A tyrosine stood at one end of the binding site on the putative pterin-4-alpha-carbinolamine dehydratase from Deinococci. Beyond it, a largely nonpolar helix face ran beside an exposed strand edge toward histidine-bearing loops.

Target sequence: MVTRLNEGEIRNGLQGLPQWALVEGRIEKTFTFDTYAEGVAFAVKVALHAEKVDHHPDSLEIMWGKVKVAYVTHSAGGVTSLDLEAAAQIDALV

Starting sequence of the 91-residue minibinder: GSEEILRLAKALGEGKLEKFPNDPNTVILVMELPSSLPGGNPTVMRARIDKSIDPKEVLEVMKEEVLKLADEEDKEEIRKIFKEAMERLDQ

Predicted structure:
Amino acid sequence: MVTRLNEGEIRNGLQGLPQWALVEGRIEKTFTFDTYAEGVAFAVKVALHAEKVDHHPDSLEIMWGKVKVAYVTHSAGGVTSLDLEAAAQIDALV
Amino acid sequence: GSEEILRLAKALGEGKLEKFPNDPNTVILVMELPSSLPGGNPTVMRARIDKSIDPKEVLEVMKEEVLKLADEEDKEEIRKIFKEAMERLDQ
Repeated sequence: MVTRLNEGEIRNGLQGLPQWALVEGRIEKTFTFDTYAEGVAFAVKVALHAEKVDHHPDSLEIMWGKVKVAYVTHSAGGVTSLDLEAAAQIDALV
Repeated sequence: GSEEILRLAKALGEGKLEKFPNDPNTVILVMELPSSLPGGNPTVMRARIDKSIDPKEVLEVMKEEVLKLADEEDKEEIRKIFKEAMERLDQ
């Protein structure tokens, strides 16, 4: 149902999404925390949110004081409006 | 719902430690979080763990976040999932 966006459409959608960027075919953002434990808690909140809305990130990467969240829609072969909507929802979790 | 929270707890509890390619003092806890939808792709969740981080503390933080949203009837099972996951790290 959902169609892959071209690069111009993605960049337009990213204008409203601070610090989200198109990187190697995915949209990604790195969130920063004071402690490792806060990053772990955030990553689990993202995973729980994704379960509720039935659209999951491609990856969640927990590093010291940072969590990188990446979205792409594999069934569409690229980034879709669902990924852009998810990015906005993830920003609201902070 | 309770079904997606329990499914997430099971996936988090099945995480495995893998080597980090460029640092022998760092391991990665890798968890595959399956999609709730048919044909959906899994999420790969990775936690980089160095000597300053206790992997059991990572699991403890995850458990507490899951329990915040879990139905009361599922909490005992969730605690058991994470207890068993922590015990596997001792092996």

The binder's third strand paired with target D58, L60 and I62. Its first two helices lay against the target helix running from that tyrosine, Y36, to K52, and a loop reached target D54 and H74.

Nothing was measured experimentally: all structures and binding effects were computational predictions. Each design was made from, and compared with, the best one so far, called the working design.

## Design 1: S36P/L69H

Binder S36, in the loop, donated or accepted a hydrogen bond at target D54, and binder L69, in the second helix, rested on target L48. S36P/L69H was predicted to strengthen binding and became the working design. The histidine kept the L48 contact, while the proline only grazed target E51, D54 and H56. The contacts did not explain the gain; proline may have stiffened the loop, but neither edit was tried alone.

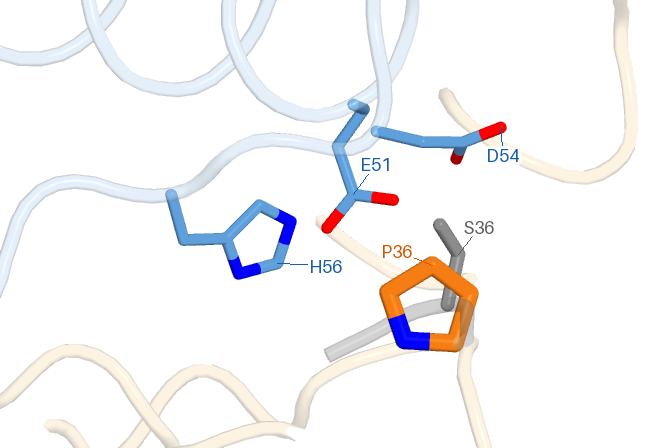
S36P near target E51, D54 and H56, with the old side chain gray, the new one orange and target residues blue. In every panel, a dashed line is a polar contact in that particular model; the text goes by what most predictions agree on, which may be fewer bonds.

## Design 2: L8R/S35D

In the first helix, binder L8 lay against target A47 and L48; binder loop residue S35 brushed target H56. L8R/S35D was expected to lower affinity and was dropped. The arginine retained both contacts and formed a salt bridge with target E51, while the aspartate stayed peripheral. Partial burial of a charge, or an added acid near an acidic target loop, may have outweighed the bridge.

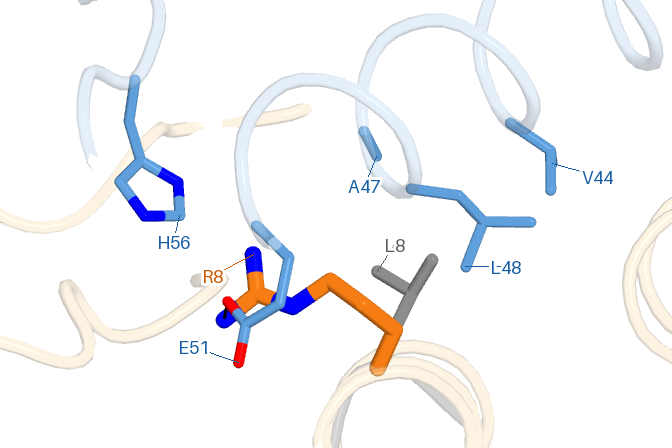
L8R among target V44, A47, L48, E51 and H56.

## Design 3: L12F/E65D

Binder L12 just reached target V44 from the first helix, and binder E65 stretched from the second across target A41, V44 and K45. With L12F/E65D, modelled recognition deteriorated sharply, and the pair was discarded. The phenylalanine settled on V44, but the shorter aspartate lost K45. Poorer reach toward that lysine and crowding by the ring were both plausible causes.

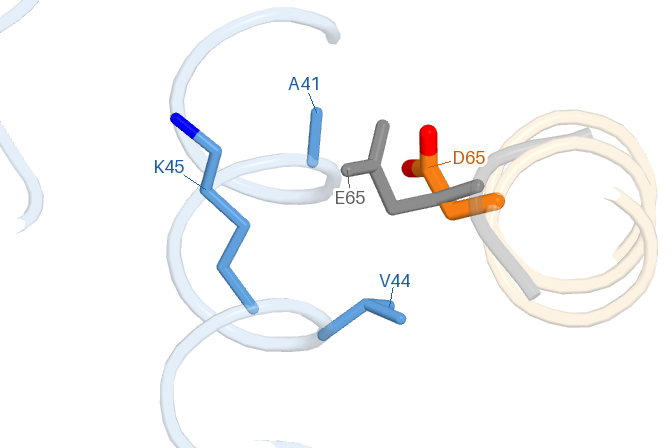
E65D opposite target A41, V44 and K45.

## Design 4: R7N/V58W

Binder R7, in the first helix, formed a salt bridge with target E51, and binder V58, in the second, sat on target V40. The R7N/V58W substitutions greatly reduced predicted affinity and were not kept. The asparagine scarcely reached E51, the tryptophan met target Y36 instead of V40, and binder V61 lost target A41. The missing charge pair, the added bulk or both probably accounted for the loss.

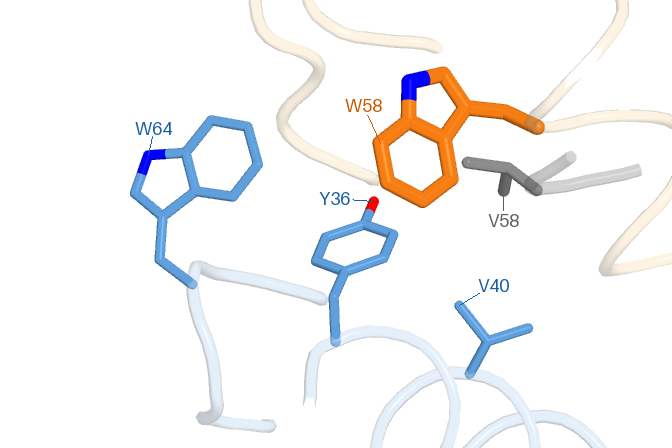
V58W beside target Y36, V40 and W64.

## Design 5: R48K/I49V

On the binder's third strand, R48 used its backbone to hydrogen-bond with target Y36 and I62, and leaned on target M63; binder I49 skimmed Y36. R48K/I49V weakened computed binding and was set aside. The backbone bonds and the light Y36 contact survived, but the lysine lost M63. That packing may have mattered, although the smaller valine could also have contributed.

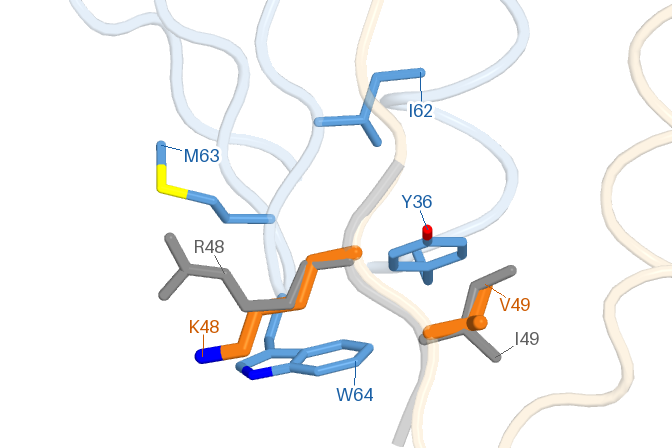
R48K/I49V with target Y36, I62, M63 and W64.

## Design 6: L33N/P34Q

Binder L33, on the second strand, lightly touched target A47 and H56, and the adjoining loop residue P34 grazed target E51 and H56. L33N/P34Q was expected to lower affinity, so the working design stood. The asparagine hydrogen-bonded to E51 and binder N41 to the backbone of target V72 and H74, but the glutamine found no lasting partner. The new bonds perhaps failed to repay the loss of nonpolar packing or loop rigidity.

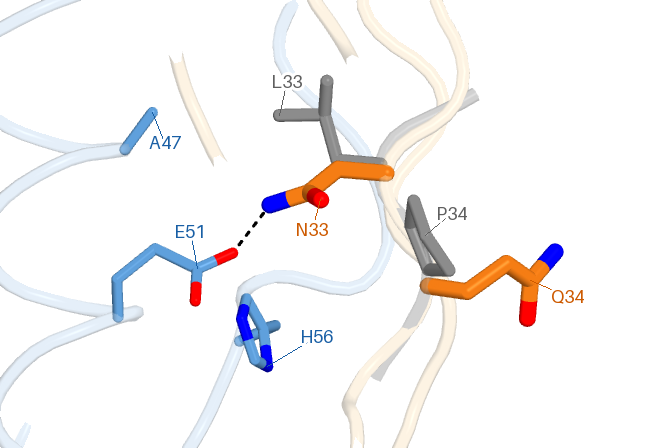
L33N/P34Q near target A47, E51 and H56.

## Design 7: M62R

From the second helix, binder M62 covered target V40 and V44. When M62R was made, predicted recognition deteriorated severely, and the edit was rejected. The arginine kept V40 and hydrogen-bonded to target Y36, but left V44. The binder's third strand also lost contacts with target Y36, A43 and S59. A charge on this nonpolar patch apparently disturbed the fit well beyond its own position.

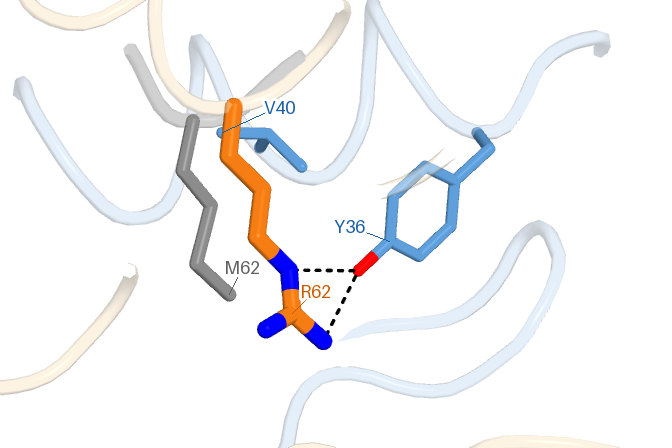
M62R beside target Y36 and V40, with the old binder superimposed on the new pose.

## Design 8: R48Y

Binder R48 lay against target M63, its backbone bonded to target Y36 and I62. The R48Y substitution enhanced predicted affinity and joined the working design. The tyrosine preserved those bonds and rested on both E61 and M63 of the target. Alternate side chains of a strand project from the same face, and a flat ring probably suited the surface these two presented.

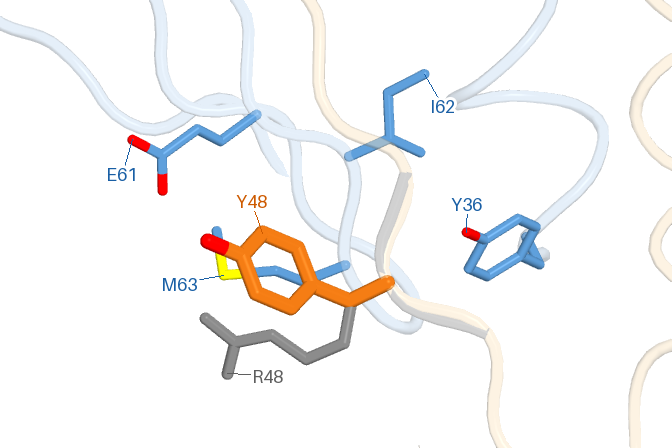
R48Y with target Y36, E61, I62 and M63.

## Design 9: D50P

Binder D50, late in the third strand, made only glancing contact with target W64. D50P left modelled binding essentially unchanged and was not adopted here. The proline nestled against target Y36 and W64, but added contact at this edge of the site seemed to be worth little by itself.

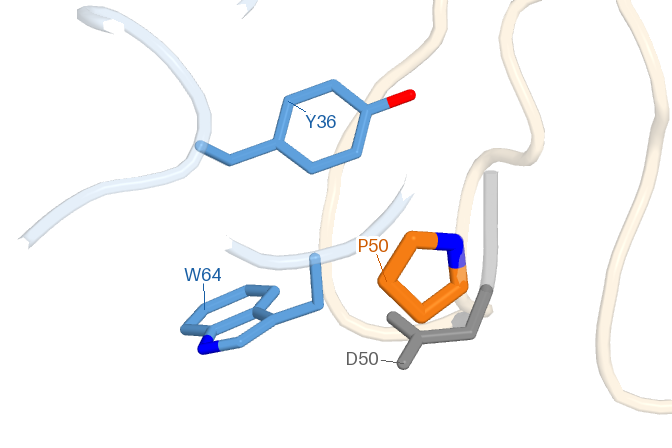
D50P beside target Y36 and W64.

## Design 10: V44I/D50L

Binder V44 paired its backbone with target D58 and L60, while binder D50, farther along the strand, brushed target W64. V44I/D50L was expected to leave affinity about intact and was not retained. The isoleucine kept the pairing, which involved only main-chain atoms. The leucine packed against W64, but binder I53 lost target Y36 and binder V61 lost target A41, so gains and losses may have cancelled.

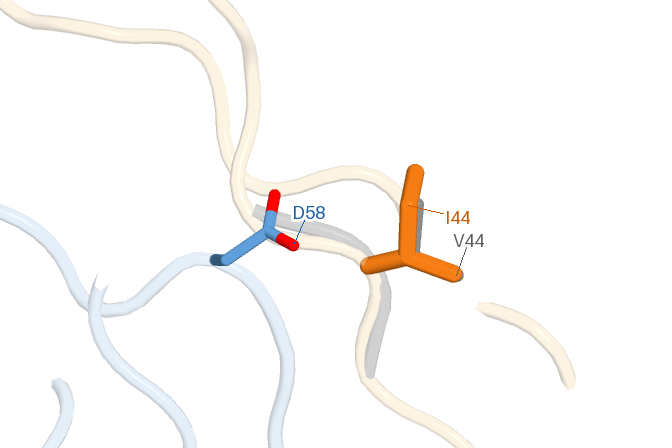
Binder edit V44I opposite target D58.

## Design 11: L8F/A47E

Binder L8 touched target A47 and L48, and the binder's own A47, on the third strand, touched target I62. With L8F/A47E, computed recognition deteriorated greatly, and both edits were dropped. The phenylalanine added target V44 and the glutamate hydrogen-bonded to target Y36, yet binder M45 lost target A43. An acid buried against I62 was a likely liability, though the larger ring may also have strained the fit.

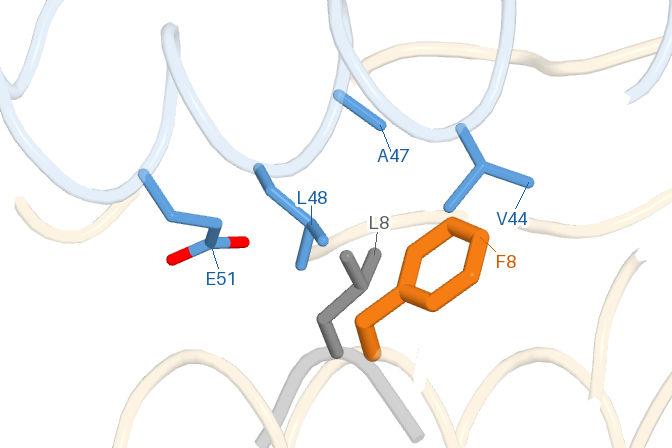
L8F among target V44, A47, L48 and E51.

## Design 12: L8G/V61A

Binder L8 rested on target A47 and L48, and binder V61, in the second helix, on target A37, V40 and A41. L8G/V61A was predicted to weaken binding and was discarded. The glycine hardly met L48, and the alanine held only V40. Although binder I5 and L12 gained contacts with the target helix, thinner packing or glycine's tendency to destabilize helices presumably prevailed.

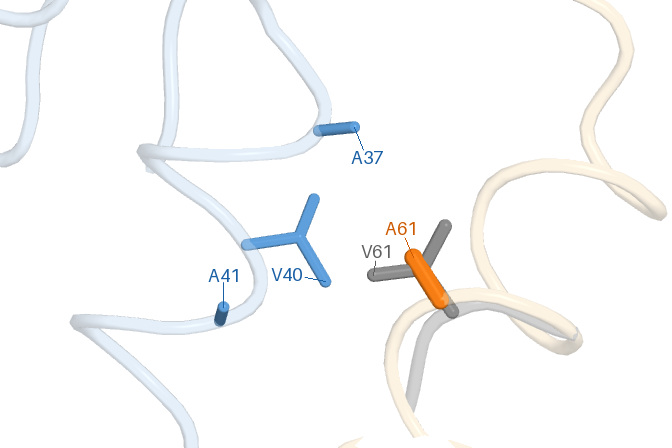
V61A facing target A37, V40 and A41.

## Design 13: M45L/M62I

Binder M45 reached from the third strand to target A43 and L60, and binder M62 covered target V40 and V44. M45L/M62I was expected to lower affinity, and both methionines stayed. The isoleucine still touched both valines, whereas the leucine lost A43. Branched side chains may have fitted less well than long, flexible methionine at either position.

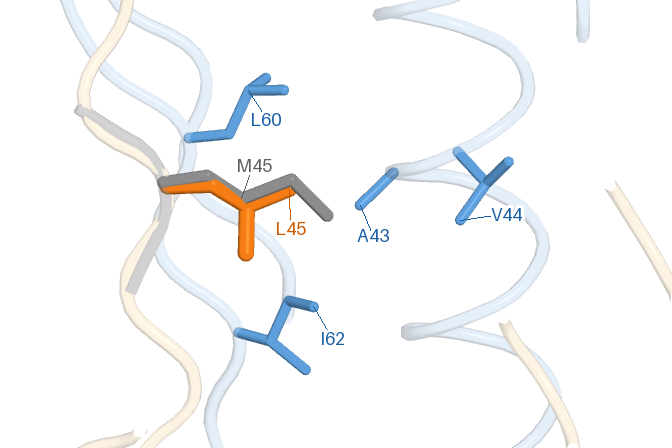
M45L among target A43, V44, L60 and I62.

## Design 14: E4H/L8V

In the binder's first helix, E4 lay against target E51, and L8 against target A47 and L48. The E4H/L8V substitutions were roughly neutral for predicted affinity and were not carried forward. Both positions kept their partners, the histidine adding target K52 and the valine E51. Binder I5, R7 and L12 also gained contacts, suggesting that this helix could adjust around a smaller side chain.

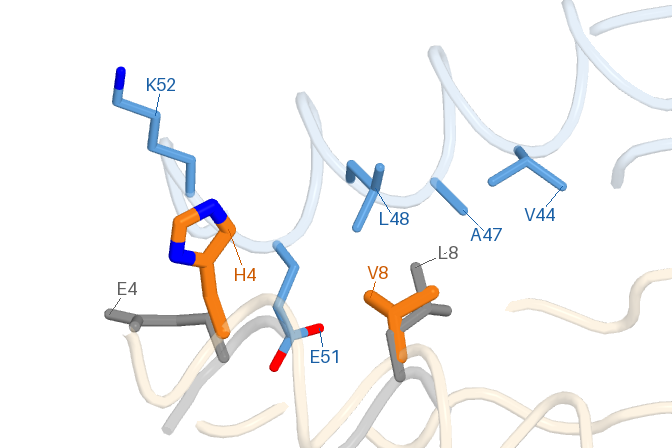
E4H/L8V along target V44, A47, L48, E51 and K52.

## Design 15: M45F

Binder M45 bridged A43 on the target helix and L60 on the target strand. Once M45F was made, modelled recognition deteriorated, so methionine was retained. The ring kept both partners and added target I62, leaving the loss unexplained by contacts alone. Together with the leucine design, this suggested a space better suited to a slender, flexible chain.

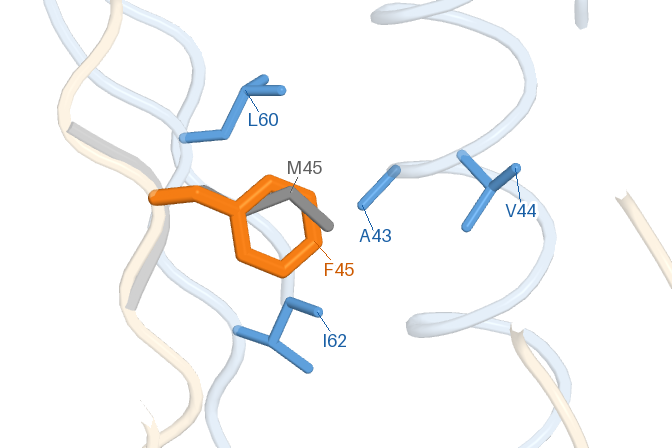
M45F among target A43, V44, L60 and I62.

## Design 16: T43G/D50P

Early in the third strand, binder T43 hydrogen-bonded to the backbone of target P57 and touched target S59 and L60; binder D50 skimmed target W64. T43G/D50P strengthened predicted binding and entered the working design. The proline lay on W64, while the glycine only grazed target H56, P57 and D58. Binder L33 gained packing with H56, and binder S35 a hydrogen bond to target D54, though binder R46 lost its salt bridge to target E61. Since D50P alone had been neutral, the glycine probably made the difference, alone or with the proline, perhaps by letting the neighbouring loop resettle.

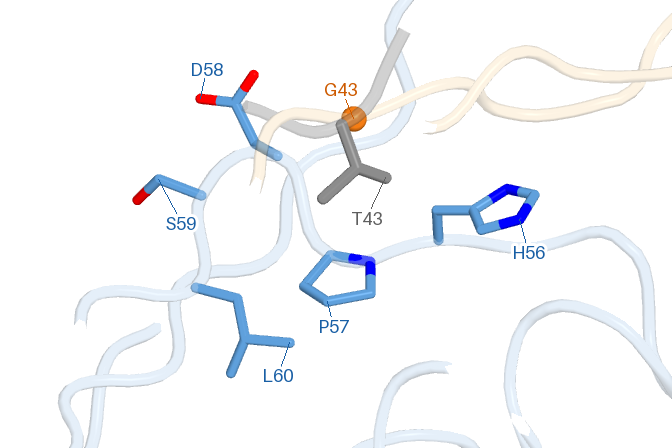
T43G beside target H56, P57, D58, S59 and L60.

## Design 17: L8A/I53V

Binder L8 now touched target A47, L48 and E51, and binder loop residue I53 met target Y36 and W64. L8A/I53V was expected to leave affinity much as it was, and the working design stood. The valine kept both aromatic partners, and the alanine only E51. New contacts, including binder L12 with target V44 and binder P50 with Y36, may have compensated.

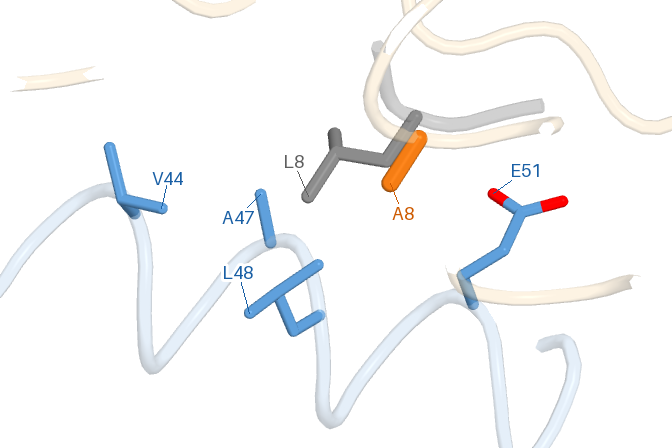
L8A facing target V44, A47, L48 and E51.

## Design 18: G40Y/P42V

In the binder loop before the third strand, G40 brushed target D54, and P42 lay against target H74, hydrogen-bonding to it through the backbone. The G40Y/P42V substitutions reduced computed affinity and were not kept. The tyrosine found no stable partner, and the valine gave up H74 for faint contact with target H56 and D58. Binder S35 also lost its bond to D54. The loop's shape may have depended on the glycine, the proline or both.

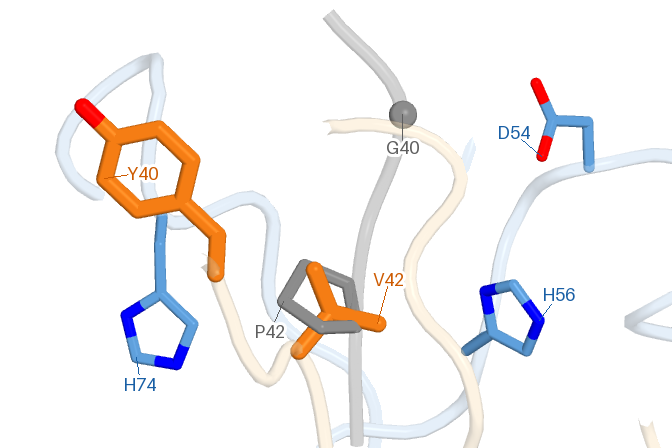
G40Y/P42V near target D54, H56 and H74.

## What the predictions favored

The best design overall was design 16, which carried S36P/T43G/R48Y/D50P/L69H. It was predicted to bind far better than the start, with a confidently modelled interface.

Final sequence: GSEEILRLAKALGEGKLEKFPNDPNTVILVMELPSPLPGGNPGVMRAYIPKSIDPKEVLEVMKEEVLKHADEEDKEEIRKIFKEAMERLDQ

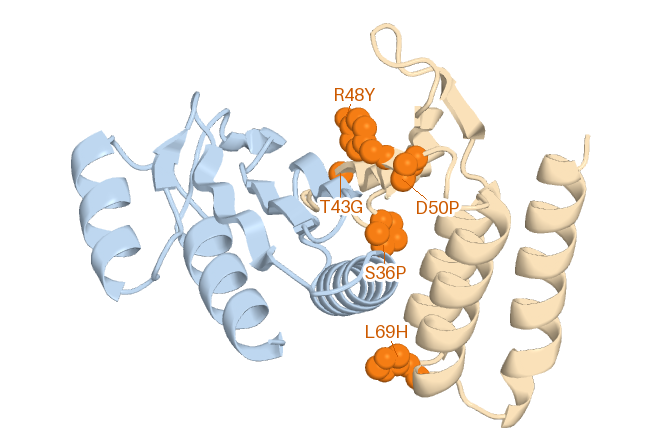
The final complex, with the target pale blue, the binder pale orange and side chains that differ from the start as orange spheres.

The predictions favored a binder strand paired through positions 44, 46 and 48 with target D58, L60 and I62. Along it they preferred flexible methionine at 45, for target A43 and L60, and tyrosine at 48, over target E61 and M63. Small alanine remained at 47 against target I62, and glycine at 43 was favored in the company of proline at 50.

Against the target helix, the preferred binder kept valines at 58 and 61, methionine at 62 over target V40 and V44, a glutamate at 65 long enough to reach target K45, and arginine at 7 paired with target E51. Several of these preferences rested on paired edits. Binder position 8 was more forgiving, accepting valine or alanine in the pairs tried. Near target D54, H56 and H74, the favored binder retained L33 and a loop rich in proline and glycine.

The predictions argued against charges on the nonpolar patch, most clearly at binder position 62, and against designs bringing large rings into the packed core. Added contacts were an unreliable guide: several designs gained a hydrogen bond or salt bridge and still lost predicted affinity.